# Antibody Fv variants against a RelE/ParE family toxin

The target is a type II toxin-antitoxin system RelE/ParE family toxin from unclassified Bacteroidota.

Target sequence (possibly a single domain): MKRIIYDDNVLDYLDSLIDILFDKEYFSFYESSEKYVDGILDFVEENIFVKSKKVAPKYFNRYGKNLFYIFYKPNKRTTWFIFFQLKDNVYLIKYITNNHVSGSHIRGLKGNSLISL

Starting Fv, numbered sequentially along the heavy (H:) and light (L:) chains: VH: QITLKESGPTLVKPTQTLTLTCTFSGFYKFERNTEDSWIRQPPGKALEWLASINSDDNKNYNPSLKSRLTVTKDTSKNQVVLTMTNMDPVDTATYYCARAQAFVFKYWGQGTLVTVSS VL: DIQMTQSPSSLSTSVGDRVTITCRASQDISYALAWYQQKPGKAPKLLIYDADFLQRGVASRFSGSGSGTDFTFTISSLQPEDVATYFCQQFNSLPWTFGQGTKLEIK

Folding the sequences together gives this model.
């Protein structure tokens, strides 16, 4: 049976992300920020078993060995990258980031819309 | 940080019913695929899993004890409750609640010693 | 029920020594094995899950290996704070079952 485990670092990040999205006024209501972050997790749980996974570039070995990733586009400007280890039927989510983070390691990911920037 | 605390009686007479409550605090907003369990440890012996309840209210019981166990939860109070009937001196143990993600017990309460004696 | 047989039952070694503890399942459990540390009077603490994944905040001197029926837990260099009882647990099938434990002491 396939299982998804979230690293505590990822859970810490997602909790912080709500507050960041709300405090930076991306959403007028805290519940809208919560729903947005829930949407990332919904995507992972609905798609990670079936979507084509990509081998993570060597840079990401700092977050775990032999990482794969998938990407999620909630809109045309934003791409979320979800990095995971896969062993047997266990998907261990190790790192989540997006294309608004600066760096050549982000620009090189498949699905990144930052090519125009 | 998630914390769990067991509460209930520390002394129970044979044949009585034990009721234990686990109270959760500080849990992650977005933790998914969780299951809460009761696990006991008799003095000097191995841990024994008793019962579990997941986020969908699905319950599992140790078959050797199933007729004596009931697990329920109250999400409004962040509590999970174990009831164990017909207590016997051999049931003397430290009782733990624990939270699992995908069947791995990541978070444990400190435990409560329950002594069963006349 | 899947029986978990752990060895040795107790172990006394020196600080800095390499410690090895084994766990054997009565049937194939793939990688569905966790290792816990329990200090006297305390709850178990998860160290390793799925045989070889290190839990967050756990020191890198702890490691695990194995699959199927035979599993190994290692402390690469024993520290004084590692005095505890160590348990394996299978989560392949219900009921979840635990090893009897290995009591680790320092000479």
């Amino acid at each position: 049976m396939k299982r998804i485990i979230y690293d505590d670092n990822v859970l810490d990040y997602l909790d912080s992300l709500i507050d960041i999205l709300f405090d930076k006024e991306y959403f007028s209501f805290y519940e809208s920020s919560e729903k947005y972050v829930d949407g990332i997790l919904d995507f992972v749980e609905e798609n990670i078993f079936v979507k084509s996974k990509k081998v993570a570039p060597k840079y990401f070995n700092r977050y775990g060995k032999n990482l794969f990733y998938i990407f999620y586009k909630p809109n045309k400007r934003t791409t979320w990258f979800i990095f995971f280890q896969l062993k047997d039927n266990v998907y261990l989510i190790k790192y989540i980031t997006n294309n608004h983070v600066s760096g050549s390691h982000i620009r090189g990911l498949k699905g990144n819309s930052l090519i125009s920037l | 940080q998630i914390t769990l605390k067991e509460s209930g009686p520390t002394l129970v007479k044979p044949t009585q019913t034990l009721t234990l409550t686990c109270t959760f605090s500080g849990f992650y907003k977005f933790e998914r695929n969780t299951e809460d369990s009761w696990i006991r440890q008799p003095p000097g012996k191995a841990l024994e899993w008793l019962a579990s309840i997941n986020s969908d209210d699905n319950k599992n019981y140790n078959p050797s004890l199933k007729s004596r166990l009931t697990v329920t939860k109250d999400t409004s109070k962040n509590q999970v409750v174990l009831t164990m009937t017909n207590m016997d001196p051999v049931d003397t143990a430290t009782y733990y609640c624990a939270r699992a993600q995908a069947f791995v017990f990541k978070y444990w309460g400190q435990g409560t010693l329950v002594t069963v004696s006349s | 029920d899947i029986q978990m047989t752990q060895s040795p039952s107790s172990l006394s070694t020196s600080v800095g020594d390499r410690v090895t503890i084994t766990c054997r399942a009565s049937q194939d459990i793939s990688y569905a094995l966790a290792w816990y540390q329990q200090k006297p009077g305390k709850a178990p603490k998860l160290l390793i899950y799925d045989a070889d994944f290190l839990q967050r905040g756990v020191a890198s001197r702890f490691s695990g290996s194995g699959s199927g029926t035979d599993f190994t837990f290692t402390i690469s260099s024993l520290q004084p704070e590692d005095v505890a009882t160590y348990f394996c647990q299978q989560f392949n099938s219900l009921p979840w079952t635990f090893g009897q434990g290995t009591k680790l002491e320092i000479k």

All structures and binding outcomes described here come from computation, not from experiment.

## 1. L:D52S

L:D52, in CDR-L2, lies against the target's strand residue K87 and forms a salt bridge with it (target residues carry no prefix). Serine is predicted to stabilize the complex, and this mutant becomes the template, the best design so far and the basis for the next comparison. L:S52 hydrogen-bonds to K87, while H:K29 gains a salt bridge to D15. The local contacts alone do not explain the gain.

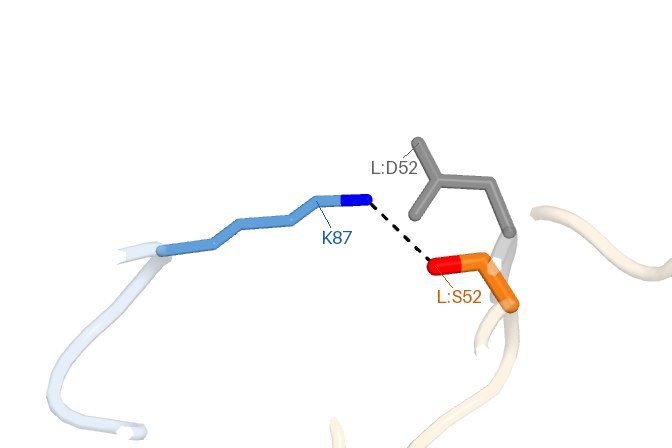
L:D52S beside K87, with the old side chain in gray, the new one in orange and the target in blue. The close-ups each come from a single predicted structure, whose polar contacts are dashed; the discussion ignores those that don't recur across predictions.

## 2. L:A51E/L:S52D

L:A51 has no steady target contact, and L:S52 hydrogen-bonds to K87. The double mutant ranks higher and becomes the template. Both carboxylates form salt bridges with K87. Because only L:A51E now distinguishes the design from the start, the added acid beside this lysine is the likely source of the improvement.

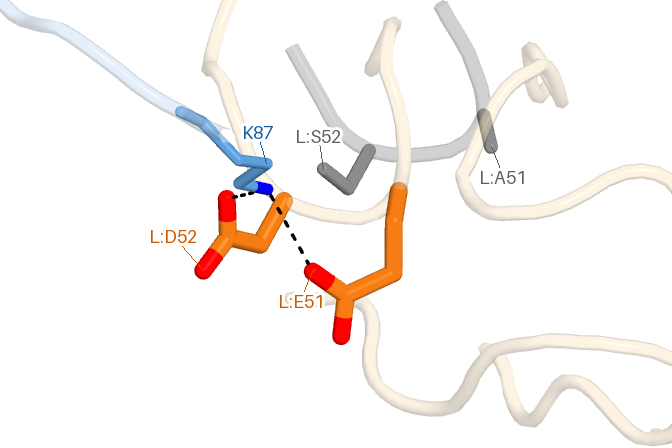
L:A51E/L:S52D with target K87.

## 3. L:F91E

L:F91, in CDR-L3, rests against the strand residue R3. Glutamate is computed to be neutral, and the template is unchanged. L:E91 keeps the contact and adds a salt bridge to R3, whose benefit may be offset by the cost of removing water from the carboxylate.

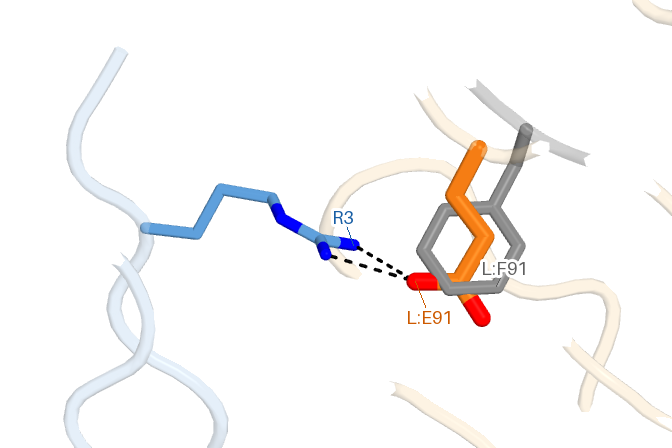
L:F91E with target R3.

## 4. H:R32Y

H:R32, in CDR-H1, contacts Y6 and L41 and forms salt bridges with the helical residues D38 and D42. Tyrosine is predicted to destabilize the complex severely, so arginine stays. The ring meets Y6, L41 and E45, and the residue hydrogen-bonds to D42, but both salt bridges disappear. This acidic helix face appears to need a positive charge.

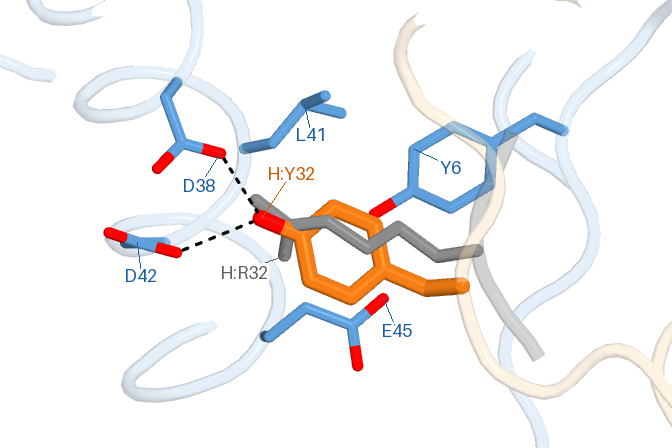
H:R32Y with target Y6, D38, L41, D42 and E45.

## 5. L:R56Y

L:R56, in CDR-L2, touches D8, hydrogen-bonds to N9 and forms a salt bridge with D12. The mutant ranks about level with the template and is not adopted. L:Y56 lies across D7, D8 and N9, so ring packing may compensate for the lost polar bonds.

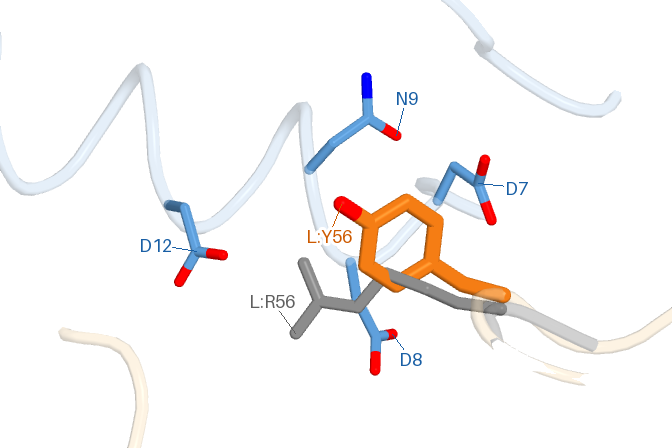
L:R56Y with target D7, D8, N9 and D12.

## 6. H:D56K

H:D56, in CDR-H2, makes no persistent contact with the target. Lysine is superior by the score and is carried forward. It makes no persistent contact either, so direct interactions cannot account for the result. Longer-range attraction to the target's acidic helices is one possibility.

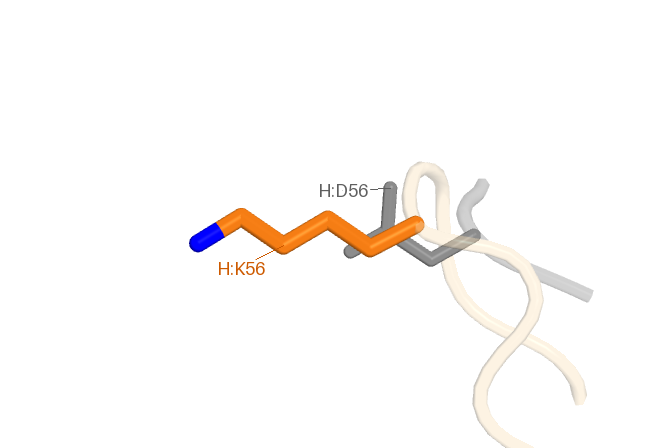
H:D56K, with no target residue near enough to draw.

## 7. H:N60Y/L:Y31G

H:N60, in CDR-H2, has no steady target contact, whereas L:Y31, in CDR-L1, leans on K87. The pair is computed to be strongly unfavorable and is discarded. Neither new residue engages the target, and L:S30 loses its hydrogen bond to D88. Either substitution could disturb its loop, and this mutant cannot separate their effects.

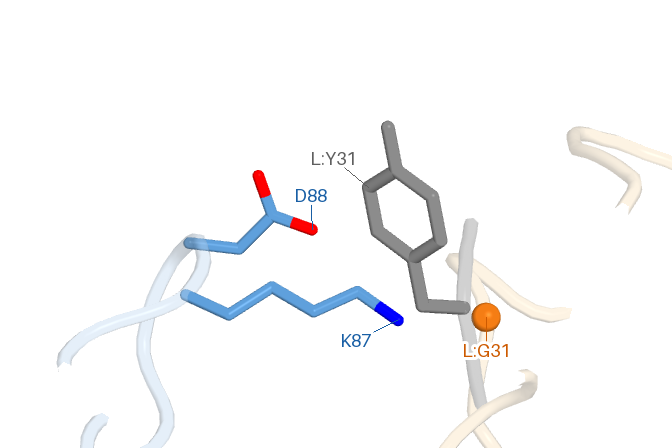
L:Y31G with target K87 and D88.

## 8. H:Y28S/L:R56S

H:Y28, in CDR-H1, covers the helical residues L11, D12 and D15 and hydrogen-bonds to D12, while L:R56 engages D8, N9 and D12. The mutant ranks lower, leaving the template in place. H:S28 hydrogen-bonds to D15, and L:S56 only grazes D7, D8 and N9. The serines are probably too short to cover this surface, although neither can be blamed individually.

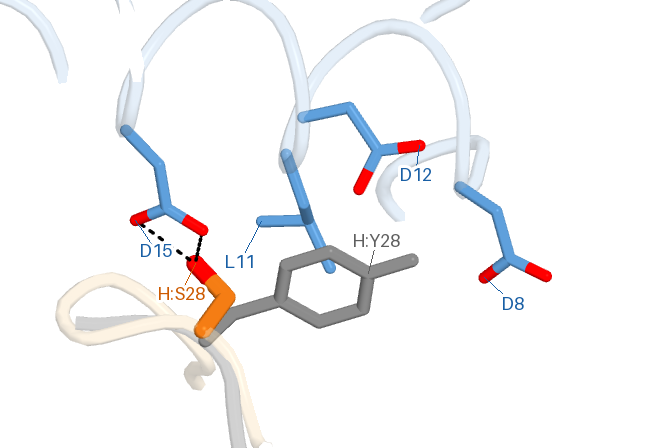
H:Y28S with target D8, L11, D12 and D15.

## 9. L:D52E

L:D52 forms a salt bridge with K87. Glutamate is inferior by the score and is not retained. It preserves the bridge and lies against K87, but H:K106 loses a hydrogen bond to the Y6 backbone. With charge unchanged, the extra length may fit poorly beside L:E51.

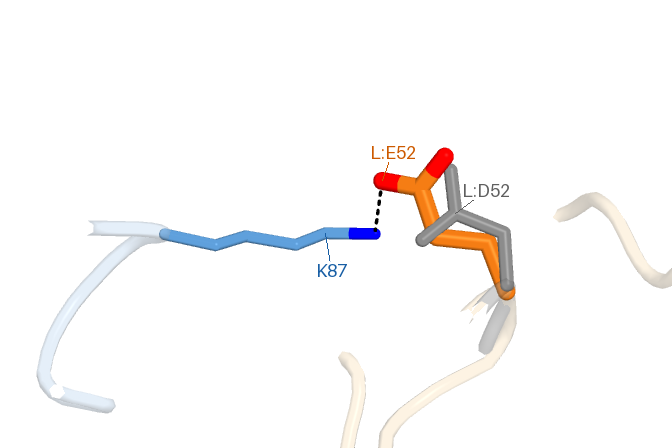
L:D52E with target K87.

## 10. L:F91L

The ring of L:F91 sits against R3. Leucine is computed to be favorable and enters the template. It makes only a glancing contact with R3, so the contacts leave the gain unexplained. Given the neutral result for glutamate, a smaller side chain that remains hydrophobic may fit better within the Fv.

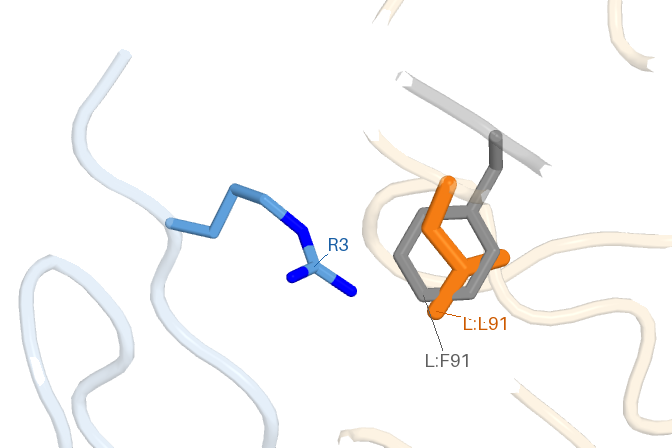
L:F91L with target R3.

## 11. L:F53L

L:F53, in CDR-L2, spans the strand residues K87 and L92. The leucine mutant ranks far lower, and phenylalanine is kept. L:L53 reaches K87 but not L92, and H:Q101 and H:K106 both lose interactions with Y6. The broad ring probably covers this patch better and may help seat CDR-H3.

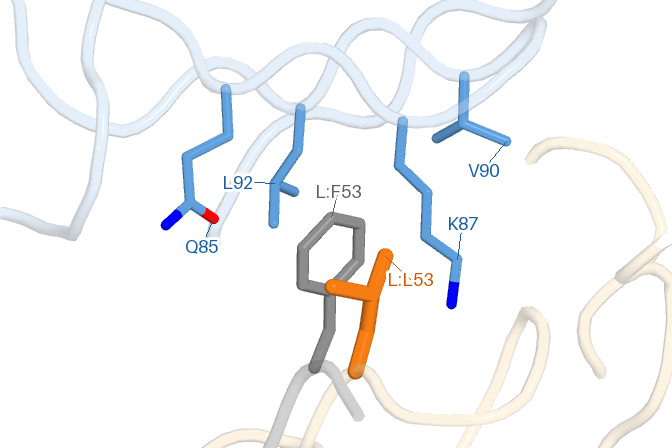
L:F53L with target Q85, K87, V90 and L92.

## 12. H:E31M/L:Q55R

H:E31, in CDR-H1, contacts L11, and L:Q55, in CDR-L2, hydrogen-bonds to D8. Together the substitutions are predicted to stabilize the complex, and both join the template. L:R55 forms a salt bridge with D8, while H:M31 only brushes L11. Elsewhere, H:Q101 gains a hydrogen bond to the I4 backbone and H:V104 meets I5, though H:K29 releases D15. The new ion pair and the removal of an acid near acidic helices could each contribute, but neither is tested alone.

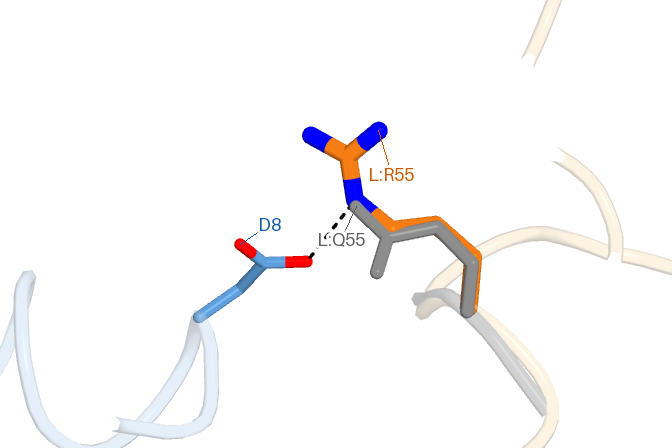
L:Q55R with target D8.

## 13. L:Y31G

In this template, L:Y31 lies over K87 and D88. Glycine leaves the ranking essentially unchanged and is not adopted. Both contacts vanish, along with the hydrogen bond from L:S30 to D88, suggesting that they contribute little. The penalty in mutant 7 therefore more likely reflects H:N60Y or the combination, although the templates differ.

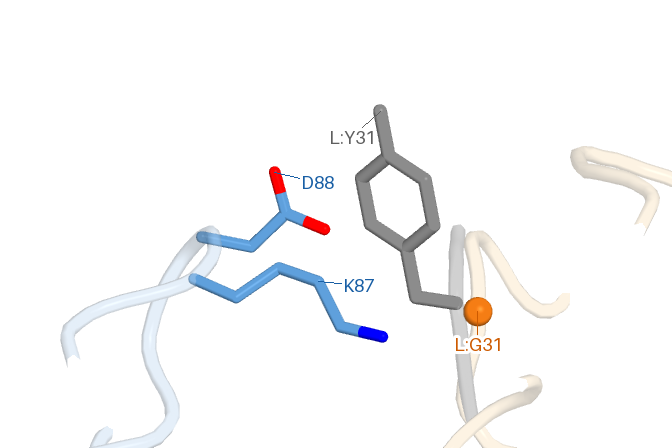
L:Y31G with target K87 and D88.

## 14. H:K106I

H:K106, in CDR-H3, hydrogen-bonds to the Y6 backbone and forms a salt bridge with D8. Isoleucine is predicted to destabilize the complex greatly, so lysine remains. H:I106 has no steady target contact, and new interactions of H:K29 with D15, I18 and E34 do not compensate. The reach and charged amine of lysine are probably what this site requires.

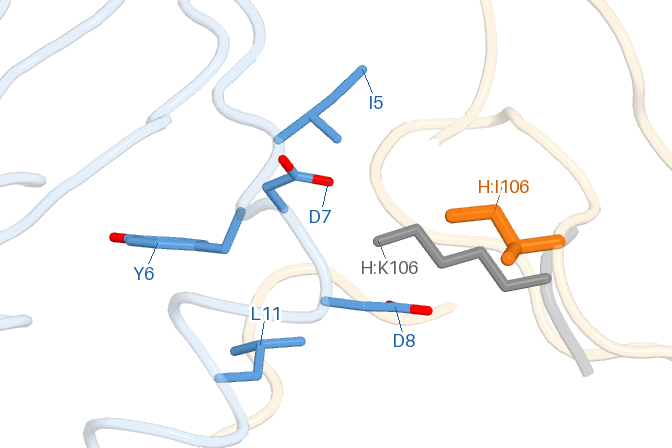
H:K106I with target I5, Y6, D7, D8 and L11.

## 15. L:D52S

L:D52 forms a salt bridge with K87, now alongside L:E51. Serine is equivalent by the score, and the template stands. L:S52 hydrogen-bonds to K87, as in mutant 1. A charge at this position thus seems dispensable, and the earlier advantage of serine appears to depend on the surrounding sequence.

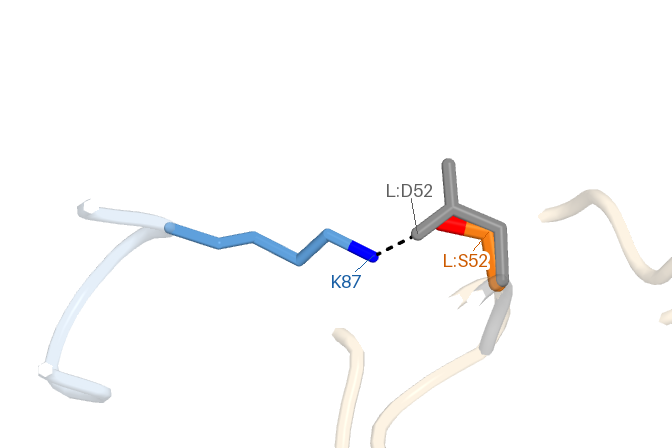
L:D52S with target K87.

## Final design and target preferences

Mutant 12 is the best design overall. It carries H:E31M/H:D56K/L:A51E/L:Q55R/L:F91L, ranks far higher than the start and has a confidently predicted interface.

Final sequence: VH: QITLKESGPTLVKPTQTLTLTCTFSGFYKFMRNTEDSWIRQPPGKALEWLASINSKDNKNYNPSLKSRLTVTKDTSKNQVVLTMTNMDPVDTATYYCARAQAFVFKYWGQGTLVTVSS VL: DIQMTQSPSSLSTSVGDRVTITCRASQDISYALAWYQQKPGKAPKLLIYDEDFLRRGVASRFSGSGSGTDFTFTISSLQPEDVATYFCQQLNSLPWTFGQGTKLEIK

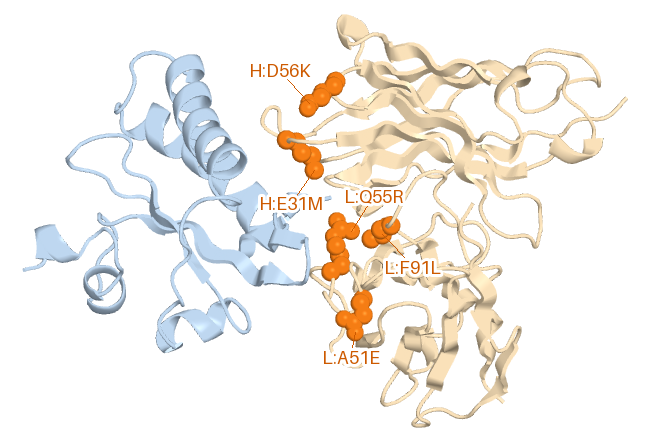
The final complex, with the target in pale blue, the binder in pale orange and side chains that differ from the start as orange spheres.

The predictions favor long, positive side chains opposite the target's acidic helices, most clearly H:R32 at D38 and D42 and H:K106 at D8. L:R55 also pairs with D8, though its benefit is seen only together with H:M31. H:Y28 and H:F30 cover the helical surface around L11, but their individual contributions are untested. Position L:56 accepts either arginine or tyrosine.

Over the target's strands, the predictions favor the aromatic L:F53 against K87 and L92, and an acid at L:51 paired with K87. Position L:52 is best served by a short polar residue, either aspartate or serine. Leucine at L:91 and lysine at H:56 are preferred despite little or no direct contact, whereas an extra salt bridge to R3 from L:91 brings no computed advantage and the L:Y31 ring appears optional.

The predictions disfavor replacing H:R32 or H:K106 with the uncharged residues tried, shrinking L:F53 to leucine and lengthening L:D52 to glutamate. They also weigh against the pairs H:Y28S/L:R56S and H:N60Y/L:Y31G.